# Exploring a minibinder's interface with a HAD family hydrolase

The target is a haloacid dehalogenase (HAD) family hydrolase from Chloroflexota, and the sequence used here may be just one domain of the protein.

Target sequence: MPHLISFDIDGTLVTGNGPGPITLDMVRRALEHGHIIGSCSDRPVQDQKNMWAAAGIEVSFTVLKHKLDDVKVRFTECEVYYHIGDTDMDKHYAQLSGFEFVQVQIMEPHPWMFDEDNEVKWGPQGRGMPNQQPTRPAATPHATIEAAVPQPDAWG

The binder is a helical miniprotein of 90 residues.

Starting binder: QKERERFRELAREMKELIKKMKYAKDIEEAFMFYRKFIRVFEEAEKLPPEEAEIFENYYWYFHQVFRAVYYRAQRGRGSSRRKREGEKAQ

Modelled complex:
């Protein structure tokens, strides 16, 4: 079964304003791995579509950030649902929608981020980020058990 | 004509929330304005699609303002907790 990967744009993808560490080549490889890919962003939906079109990448969804739940309603047969983003608002909507939040600034590389030379080539904003296979790969969503933090005041 | 007045009312409310967010005093106030903005935006989504799309530019701008406040508060929060004790020693 495929994974579904929702990307924030600003602060997450190299095409964002500000740019983030995830390159378009990484996204293309996620598609090659058979994953369902799209964006969940504070950018207007047409701006998101235009960015993907300019990149020559066909994605399955483009939604505003508060509409992440609509993605899960539409794509019900994925093994894991990731939202990759850079702020507590990305985390908030991921948690409300049953997505696993991945904080882009500190993420471990996923298999689709490795190139043909088995290297992770982060964008410029990813200097110093992990570039090797994690010692405990997240094969299932229960990786959130170790990352389960109390929610003291994540959302007011 | 009612739709035009509704459009203008929603635009005014979003502009006011953008201004309030610019001057949010802390992260809790920023989250309060964020929640209010989303509620107003959800009302705008009920308009015909061509009108609702116009408000997505306000949405994007509001989020840019929020991101600036958010990152400023994150630096200040960490600094205040650790450096508050050190600065009083000065």
């Amino acid at each position: 079964m495929p994974h579904l990967i929702s990307f924030d744009i600003d602060g997450t993808l190299v095409t964002g304003n500000g740019p983030g560490p995830i390159t378009l080549d990484m996204v293309r490889r996620a598609l090659e791995h058979g994953h369902i890919i799209g964006s969940c962003s504070d950018r207007p939906v047409q701006d998101q579509k235009n960015m993907w079109a300019a990149a020559g990448i066909e994605v399955s969804f483009t939604v505003l950030k508060h509409k992440l739940d609509d993605v899960k309603v539409r794509f019900t047969e994925c093994e894991v649902y990731y939202h990759i983003g850079d702020t507590d608002m990305d985390k908030h909507y991921a948690q409300l929608s049953g997505f696993e939040f991945v904080q882009v600034q500190i993420m471990e590389p996923h298999p689709w981020m490795f190139d043909e030379d088995n290297e992770v080539k982060w964008g410029p904003q990813g200097r110093g980020m992990p570039n090797q296979q994690p010692t405990r790969p997240a094969a299932t969503p229960h990786a959130t058990i170790e990352a389960a933090v109390p929610q003291p005041d994540a959302w007011g | 004509q009612k739709e035009r007045e509704r459009f203008r009312e929603l635009a005014r409310e979003m502009k006011e929330l953008i201004k309030k967010m610019k001057y949010a005093k802390d992260i809790e106030e920023a989250f309060m304005f964020y929640r209010k903005f989303i509620r107003v935006f959800e009302e705008a989504e009920k308009l015909p699609p061509e009108e609702a799309e116009i408000f997505e530019n306000y949405y994007w701008y509001f989020h840019q303002v929020f991101r600036a406040v958010y990152y400023r508060a994150q630096r200040g929060r960490g600094s205040s907790r650790r450096k508050r004790e050190g600065e009083k020693a000065q």

The site on the target consists largely of loops, which carry the acidic D10, D42 and D86 as well as K65, H66 and K67. Beside them lie L64, on a strand, and a helix bearing D88, M89 and Y93. The starting binder meets this surface with its second and third helices.

All structures and outcomes here are computed rather than measured, so even the most believable effect on binding is only a prediction. Each trial changes the best design so far, called the reference, and is compared with it.

## Trial 1: Q74K

What happens when a glutamine late in the binder's third helix becomes lysine?

Result: Q74K scores about level with the reference, which stays as it is. Q74 only grazes the target's D88. A lysine could in principle pair with that aspartate, but the pose shifts and K74 finds no lasting partner. A nearby opposite charge does not guarantee a salt bridge.

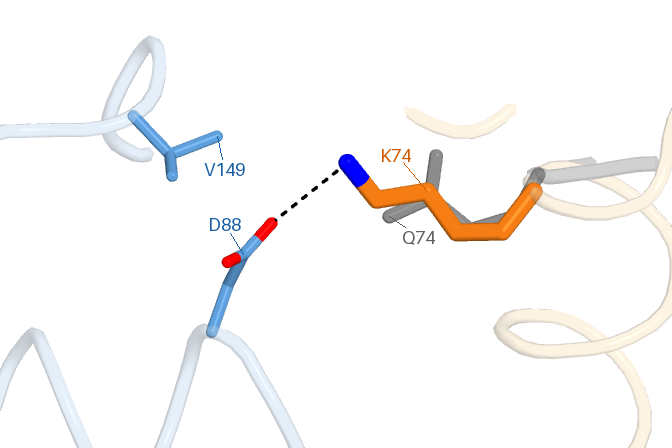
Q74K with the target's D88 and V149, showing the old side chain in gray, the new one in orange and target residues in blue. Throughout, dashed lines are the polar contacts of just the one model drawn; only those that persist from model to model count as bonds in the text.

## Trial 2: R67S

Can serine stand in for arginine in the middle of helix 3?

Result: R67S is predicted to weaken binding and is dropped. The binder's R67 lies against the target's D10 and forms a salt bridge with D86, while serine holds neither. The pose moves, and although the binder's F7 picks up the target's W155, its Y70 and Y71 lose hydrogen bonds to the target's D88 backbone and D86, respectively. A long, positive side chain seems to suit this acidic patch and may steady its neighbors too.

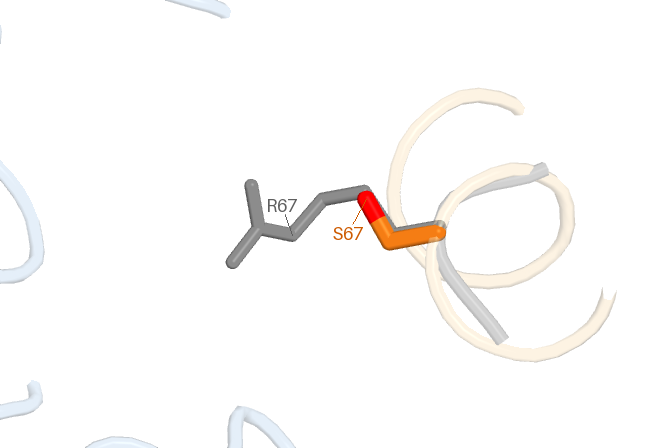
R67S, with the old binder overlaid on the new pose and no target residue near enough to draw.

## Trial 3: F41A

How does the binder respond when a phenylalanine on helix 2 is cut back to alanine?

Result: The variant scores below the reference and is set aside. F41 rests on the target's L64 and H66, a contact that alanine's methyl group cannot keep. As the binder shifts, its H63 gains a hydrogen bond to the target's D42, but its E56 and Y59 lose backbone hydrogen bonds to the target's V45 and K65, respectively. The ring probably helps seat both helices.

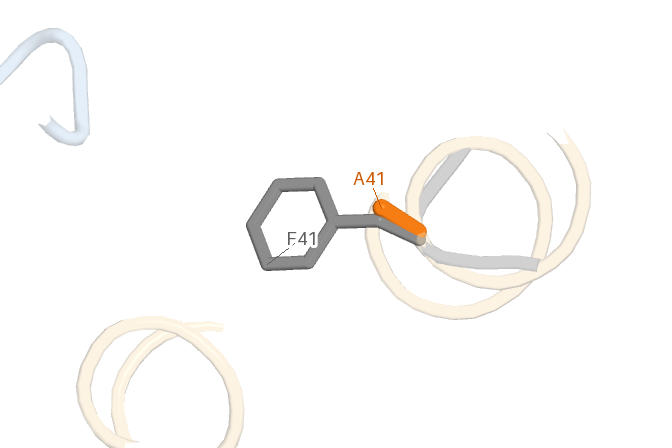
F41A, with the old binder superimposed on the new pose and no target residue within drawing range.

## Trial 4: R72E

What does reversing a charge on helix 3 do?

Result: R72E is predicted to boost binding, and this design becomes the reference. R72 has no stable contact with the target, whereas E72 lies along the target's R136 and forms a salt bridge with it. Putting an acid near that arginine plausibly turns an unfavorable neighbor into a partner. The pose also adjusts, bringing the binder's F7 onto the target's P150 and its Y61 onto H142.

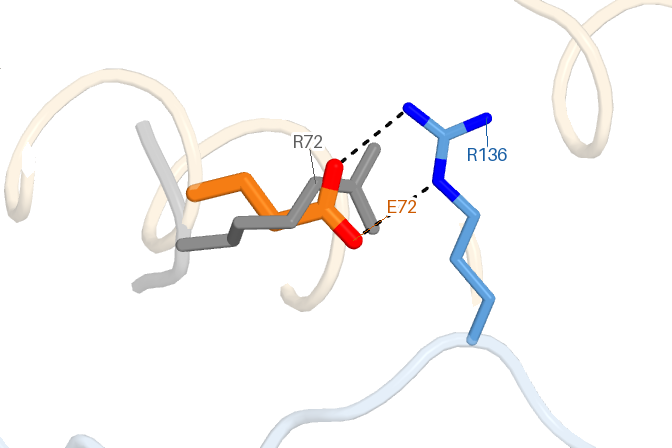
R72E with the target's R136, the old binder overlaid on the new pose.

## Trial 5: V69S

Does it matter if a valine on helix 3 becomes a small polar serine?

Result: The V69S design is expected to be a weaker binder, so valine stays. V69 just brushes the target's R136, and S69 has no consistent contact. The binder's Q64 gains the target's P134, but the new contacts of its F7 and Y61 disappear. So light a touch hardly explains the outcome, though valine may offer a useful nonpolar surface for the arginine's carbon chain.

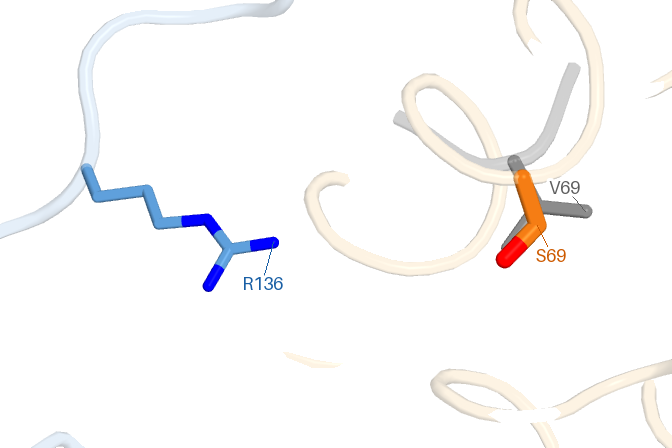
V69S beside the target's R136.

## Trial 6: F41I + R75F

What comes of pairing isoleucine on helix 2 with phenylalanine late in helix 3?

Result: The pair is predicted to bind far worse and is discarded. Where F41 covers the target's L64 and H66, I41 only skims H66. At binder position 75, arginine's contact with the target's N131 gives way to phenylalanine against P130. The pose shifts, and the losses include the hydrogen bond from the binder's W60 to the target's D10. Together with F41A, this suggests that position 41 needs the ring's reach, but the two changes cannot be separated here.

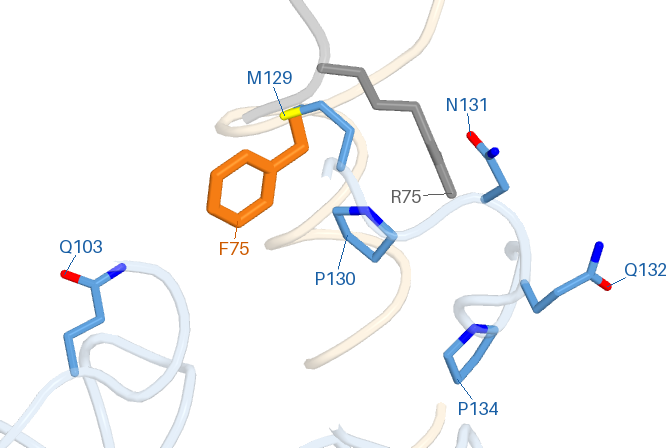
R75F among the target's Q103, M129, P130, N131, Q132 and P134.

## Trial 7: Y34K

How does lysine fare in place of a tyrosine on helix 2?

Result: Y34K scores far below the reference and is not kept. Y34 packs against the target's M89 and Y93. Lysine still touches Y93 and even hydrogen bonds to it, but gives up M89. Elsewhere, the binder's E45 loses its hydrogen bond to the target's H66, and its W60 and Q64 lose theirs to D10. The binder's R67 also ends up near the target's similarly charged K65. One new hydrogen bond appears to be poor compensation for a broad aromatic face.

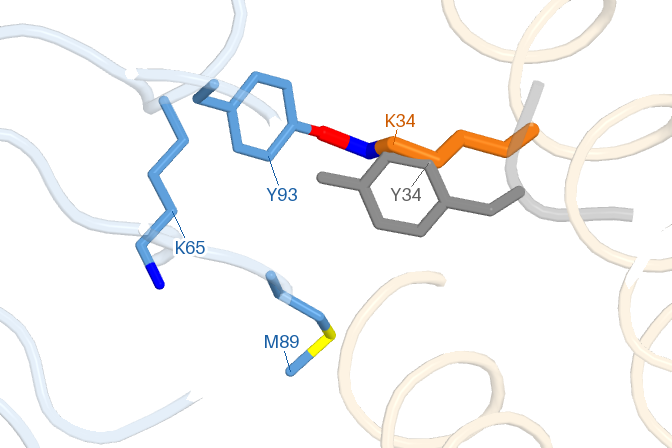
Y34K with the target's K65, M89 and Y93.

## Trial 8: E56Q + F66Y

What follows when helix 3 loses a negative charge and gains a hydroxyl group?

Result: This combination is predicted to bind better and becomes the reference, with R72E still in place. Like the glutamate before it, Q56 sits against the target's P44 and L64 and hydrogen bonds to the backbone of V45. The binder's Y66 keeps phenylalanine's contact with the target's M89 and adds packing and a hydrogen bond with D88, although its Y70 loses a bond to the D88 backbone.

A neutral amide may be more comfortable among nonpolar neighbors, and tyrosine may suit a spot where methionine adjoins aspartate. Neither change is tested alone, so the credit belongs to the pair.

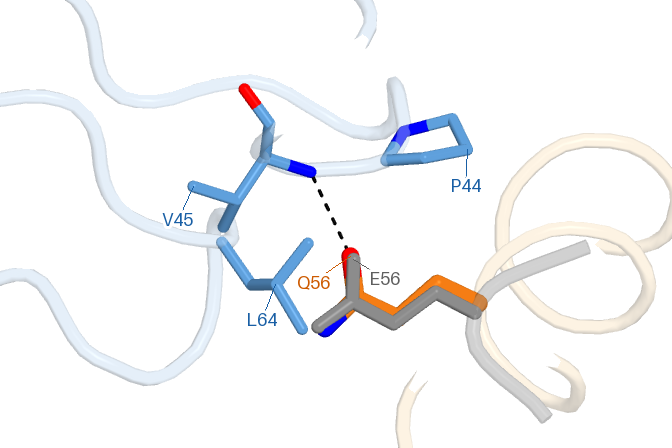
E56Q with the target's P44, V45 and L64.

## Trial 9: Y71K

Can lysine take over from a tyrosine on helix 3?

Result: Y71K is predicted to diminish binding sharply, and the reference is unchanged. Y71 hydrogen bonds to the target's D86 and Q105 while nestling against T87, Q133 and P134. Lysine keeps none of this, despite a charge that might attract D86. The binder shifts, and its E45 and Q64 lose their hydrogen bonds to the target's H66 and D10, respectively. This spot seems to need a rigid ring that both packs and positions a polar tip.

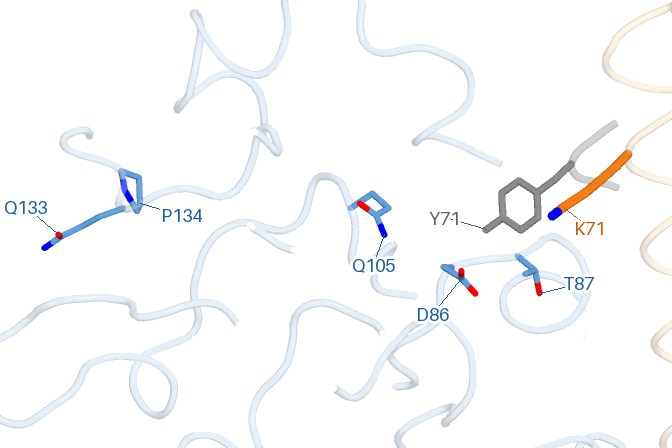
Y71K with the target's D86, T87, Q105, Q133 and P134.

## Trial 10: R4E + F7Y

What do a charge reversal and an added hydroxyl do on helix 1?

Result: Predicted binding is essentially unchanged, and neither change is carried forward. Binder position 4 has no regular target contact as arginine or glutamate. F7 leans on the target's V149 and P150, and Y7 does not maintain that packing. Since the loss brings no evident penalty, this contact may be peripheral.

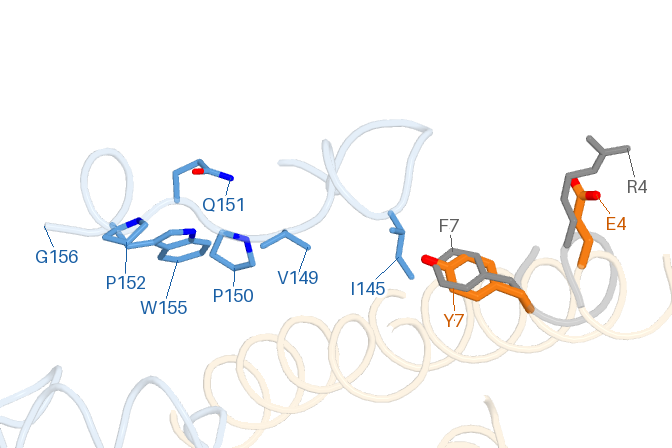
R4E and F7Y with the target's I145, V149, P150, Q151, P152, W155 and G156.

## Trial 11: I54A + R75A

What if two larger side chains on helix 3 become alanines?

Result: The double variant scores about the same as the reference, which is retained. I54 grazes the target's A148, while A54 settles against P150. Binder position 75 trades a faint contact with the target's P130 for another with M129. The binder's R4 also gains the target's P152, and its F7 and E51 reach W155. Extra contacts with the target's tail evidently need not improve the prediction.

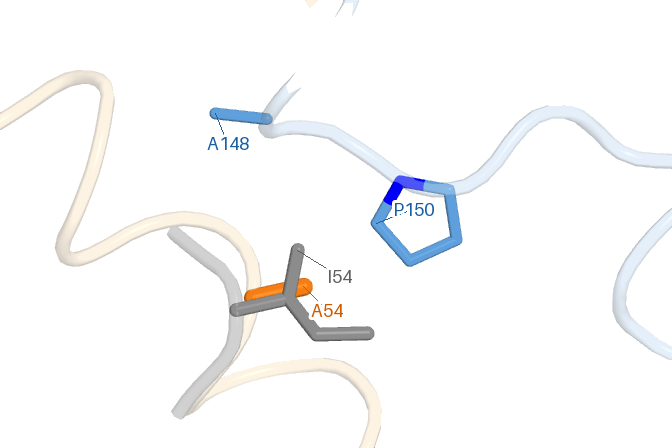
I54A with the target's A148 and P150.

## Trial 12: R75A

What does alanine at binder position 75 do by itself?

Result: R75A is expected to bind about as well as the reference and is not adopted. Arginine's glancing contact with the target's P130 becomes an equally light one with Q133. The binder's I54 and R67 gain the target's W155 and T87, respectively, while its Y71 slips off Q133. The long, charged side chain looks dispensable here, which does not mean that a bulky ring would be tolerated.

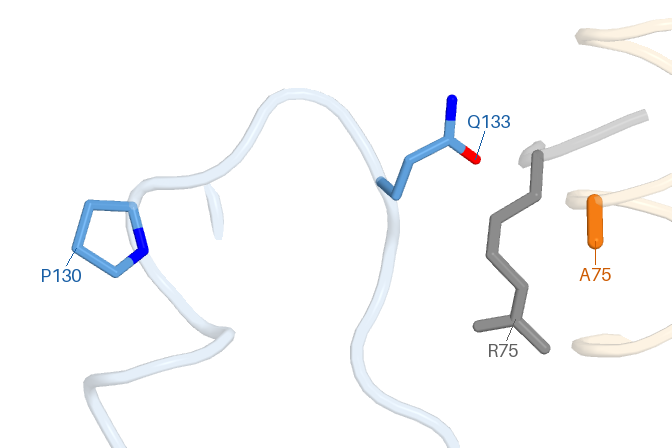
R75A near the target's P130 and Q133.

## Trial 13: E5D

Does shortening an acidic side chain on helix 1 make a difference?

Result: E5D scores on a par with the reference, so glutamate remains. Neither residue engages the target in a sustained way. Aspartate is generally less favorable in a helix, but no cost is apparent this close to the start of the chain.

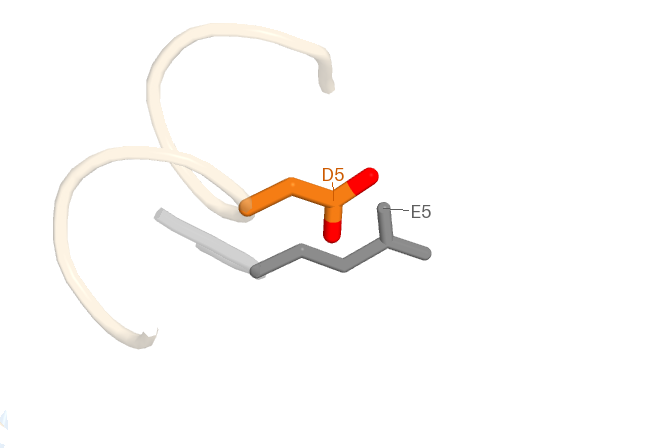
E5D, with no target residue close enough to show.

## Trial 14: Q56R

How does a positive charge do at position 56 of helix 3?

Result: Q56R is expected to be a much weaker binder and is left behind. Glutamine fits against the target's P44 and L64 and bonds to the V45 backbone, but arginine merely brushes P44. The binder's Y59 loses its hydrogen bonds to the backbone of the target's K65 and H66. Helix 2 changes partners as well, with the binder's Y34 leaving the target's Y93 and bonding to D42. Glutamate and glutamine are similar in size and both make the position's contacts, so arginine may be too long, or its charge unwelcome.

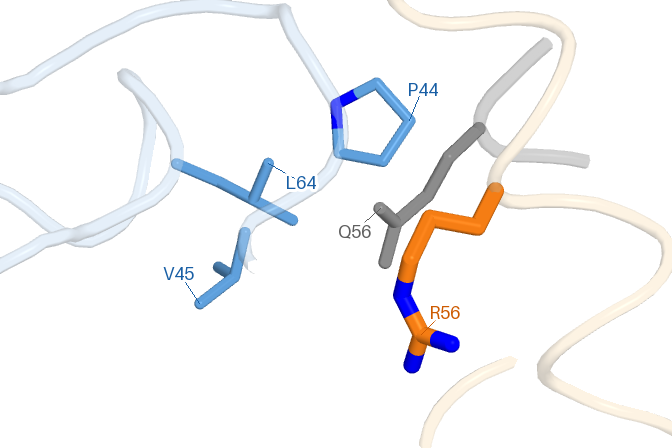
Q56R with the target's P44, V45 and L64.

## Trial 15: Y34K + Q64R

What happens when lysine on helix 2 is combined with arginine on helix 3?

Result: Together they are predicted to weaken binding greatly, and the reference stands. K34 hydrogen bonds to the target's Y93 but lacks tyrosine's packing against M89 and Y93. The binder's Q64 bonds to the target's D10, whereas R64 finds no stable partner despite its complementary charge. The bond between the binder's E45 and the target's H66 is lost too. Y34K alone was already very damaging on an earlier reference, so Q64R's own effect is unclear.

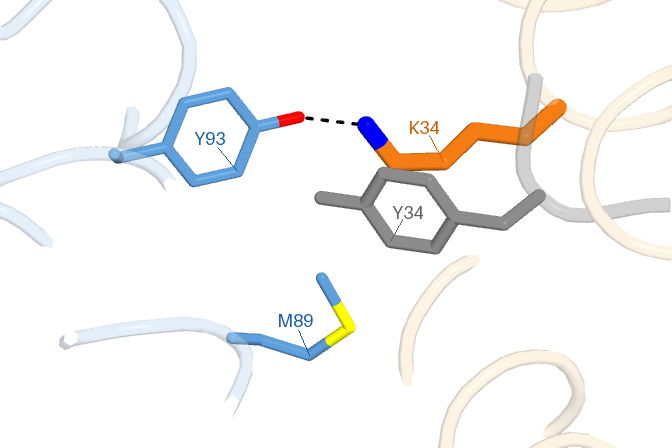
Y34K with the target's M89 and Y93.

## The resulting design

The best design overall comes from trial 8 and carries E56Q + F66Y + R72E. It is predicted to bind far better than the starting binder, and its interface is modelled with confidence.

Final binder: QKERERFRELAREMKELIKKMKYAKDIEEAFMFYRKFIRVFEEAEKLPPEEAEIFQNYYWYFHQVYRAVYYEAQRGRGSSRRKREGEKAQ

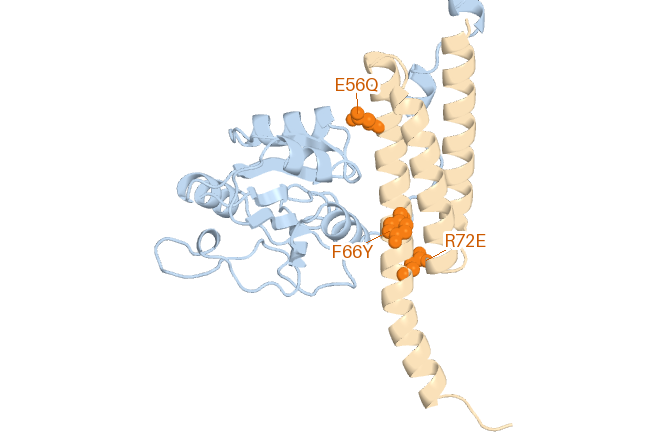
The whole final complex, with the target in pale blue, the binder in pale orange and side chains that differ from the start as orange spheres.

## What this target wants from a binder

The predictions favor an interface carried by helices 2 and 3 and rich in aromatic side chains. On helix 2, that means Y34 against the target's M89 and Y93, and F41 against its L64 and H66. On helix 3, Y71 combines packing with hydrogen bonds to the target's D86 and Q105. The binder's E45, Y59, W60, H63 and Y70 also make contacts in the final model, though none is tested by substitution.

Charges are favored where they meet a specific partner: the binder's R67 with the target's D86, and its E72 with the target's R136, beside a nonpolar V69. Glutamine at binder position 56 and tyrosine at 66 are favored as a pair, reaching the target's V45 backbone and D88, respectively. The changes tried at binder positions 4, 5, 7, 54 and 74, and alanine at 75, make little predicted difference.

The models argue against shrinking the binder's F41, R67 or V69, replacing Y34 or Y71 with lysine, or putting arginine at 56. Although the site is rich in aspartates, adding positive charge brings no predicted gain in these trials, and it is costly where it replaces a side chain that already fits.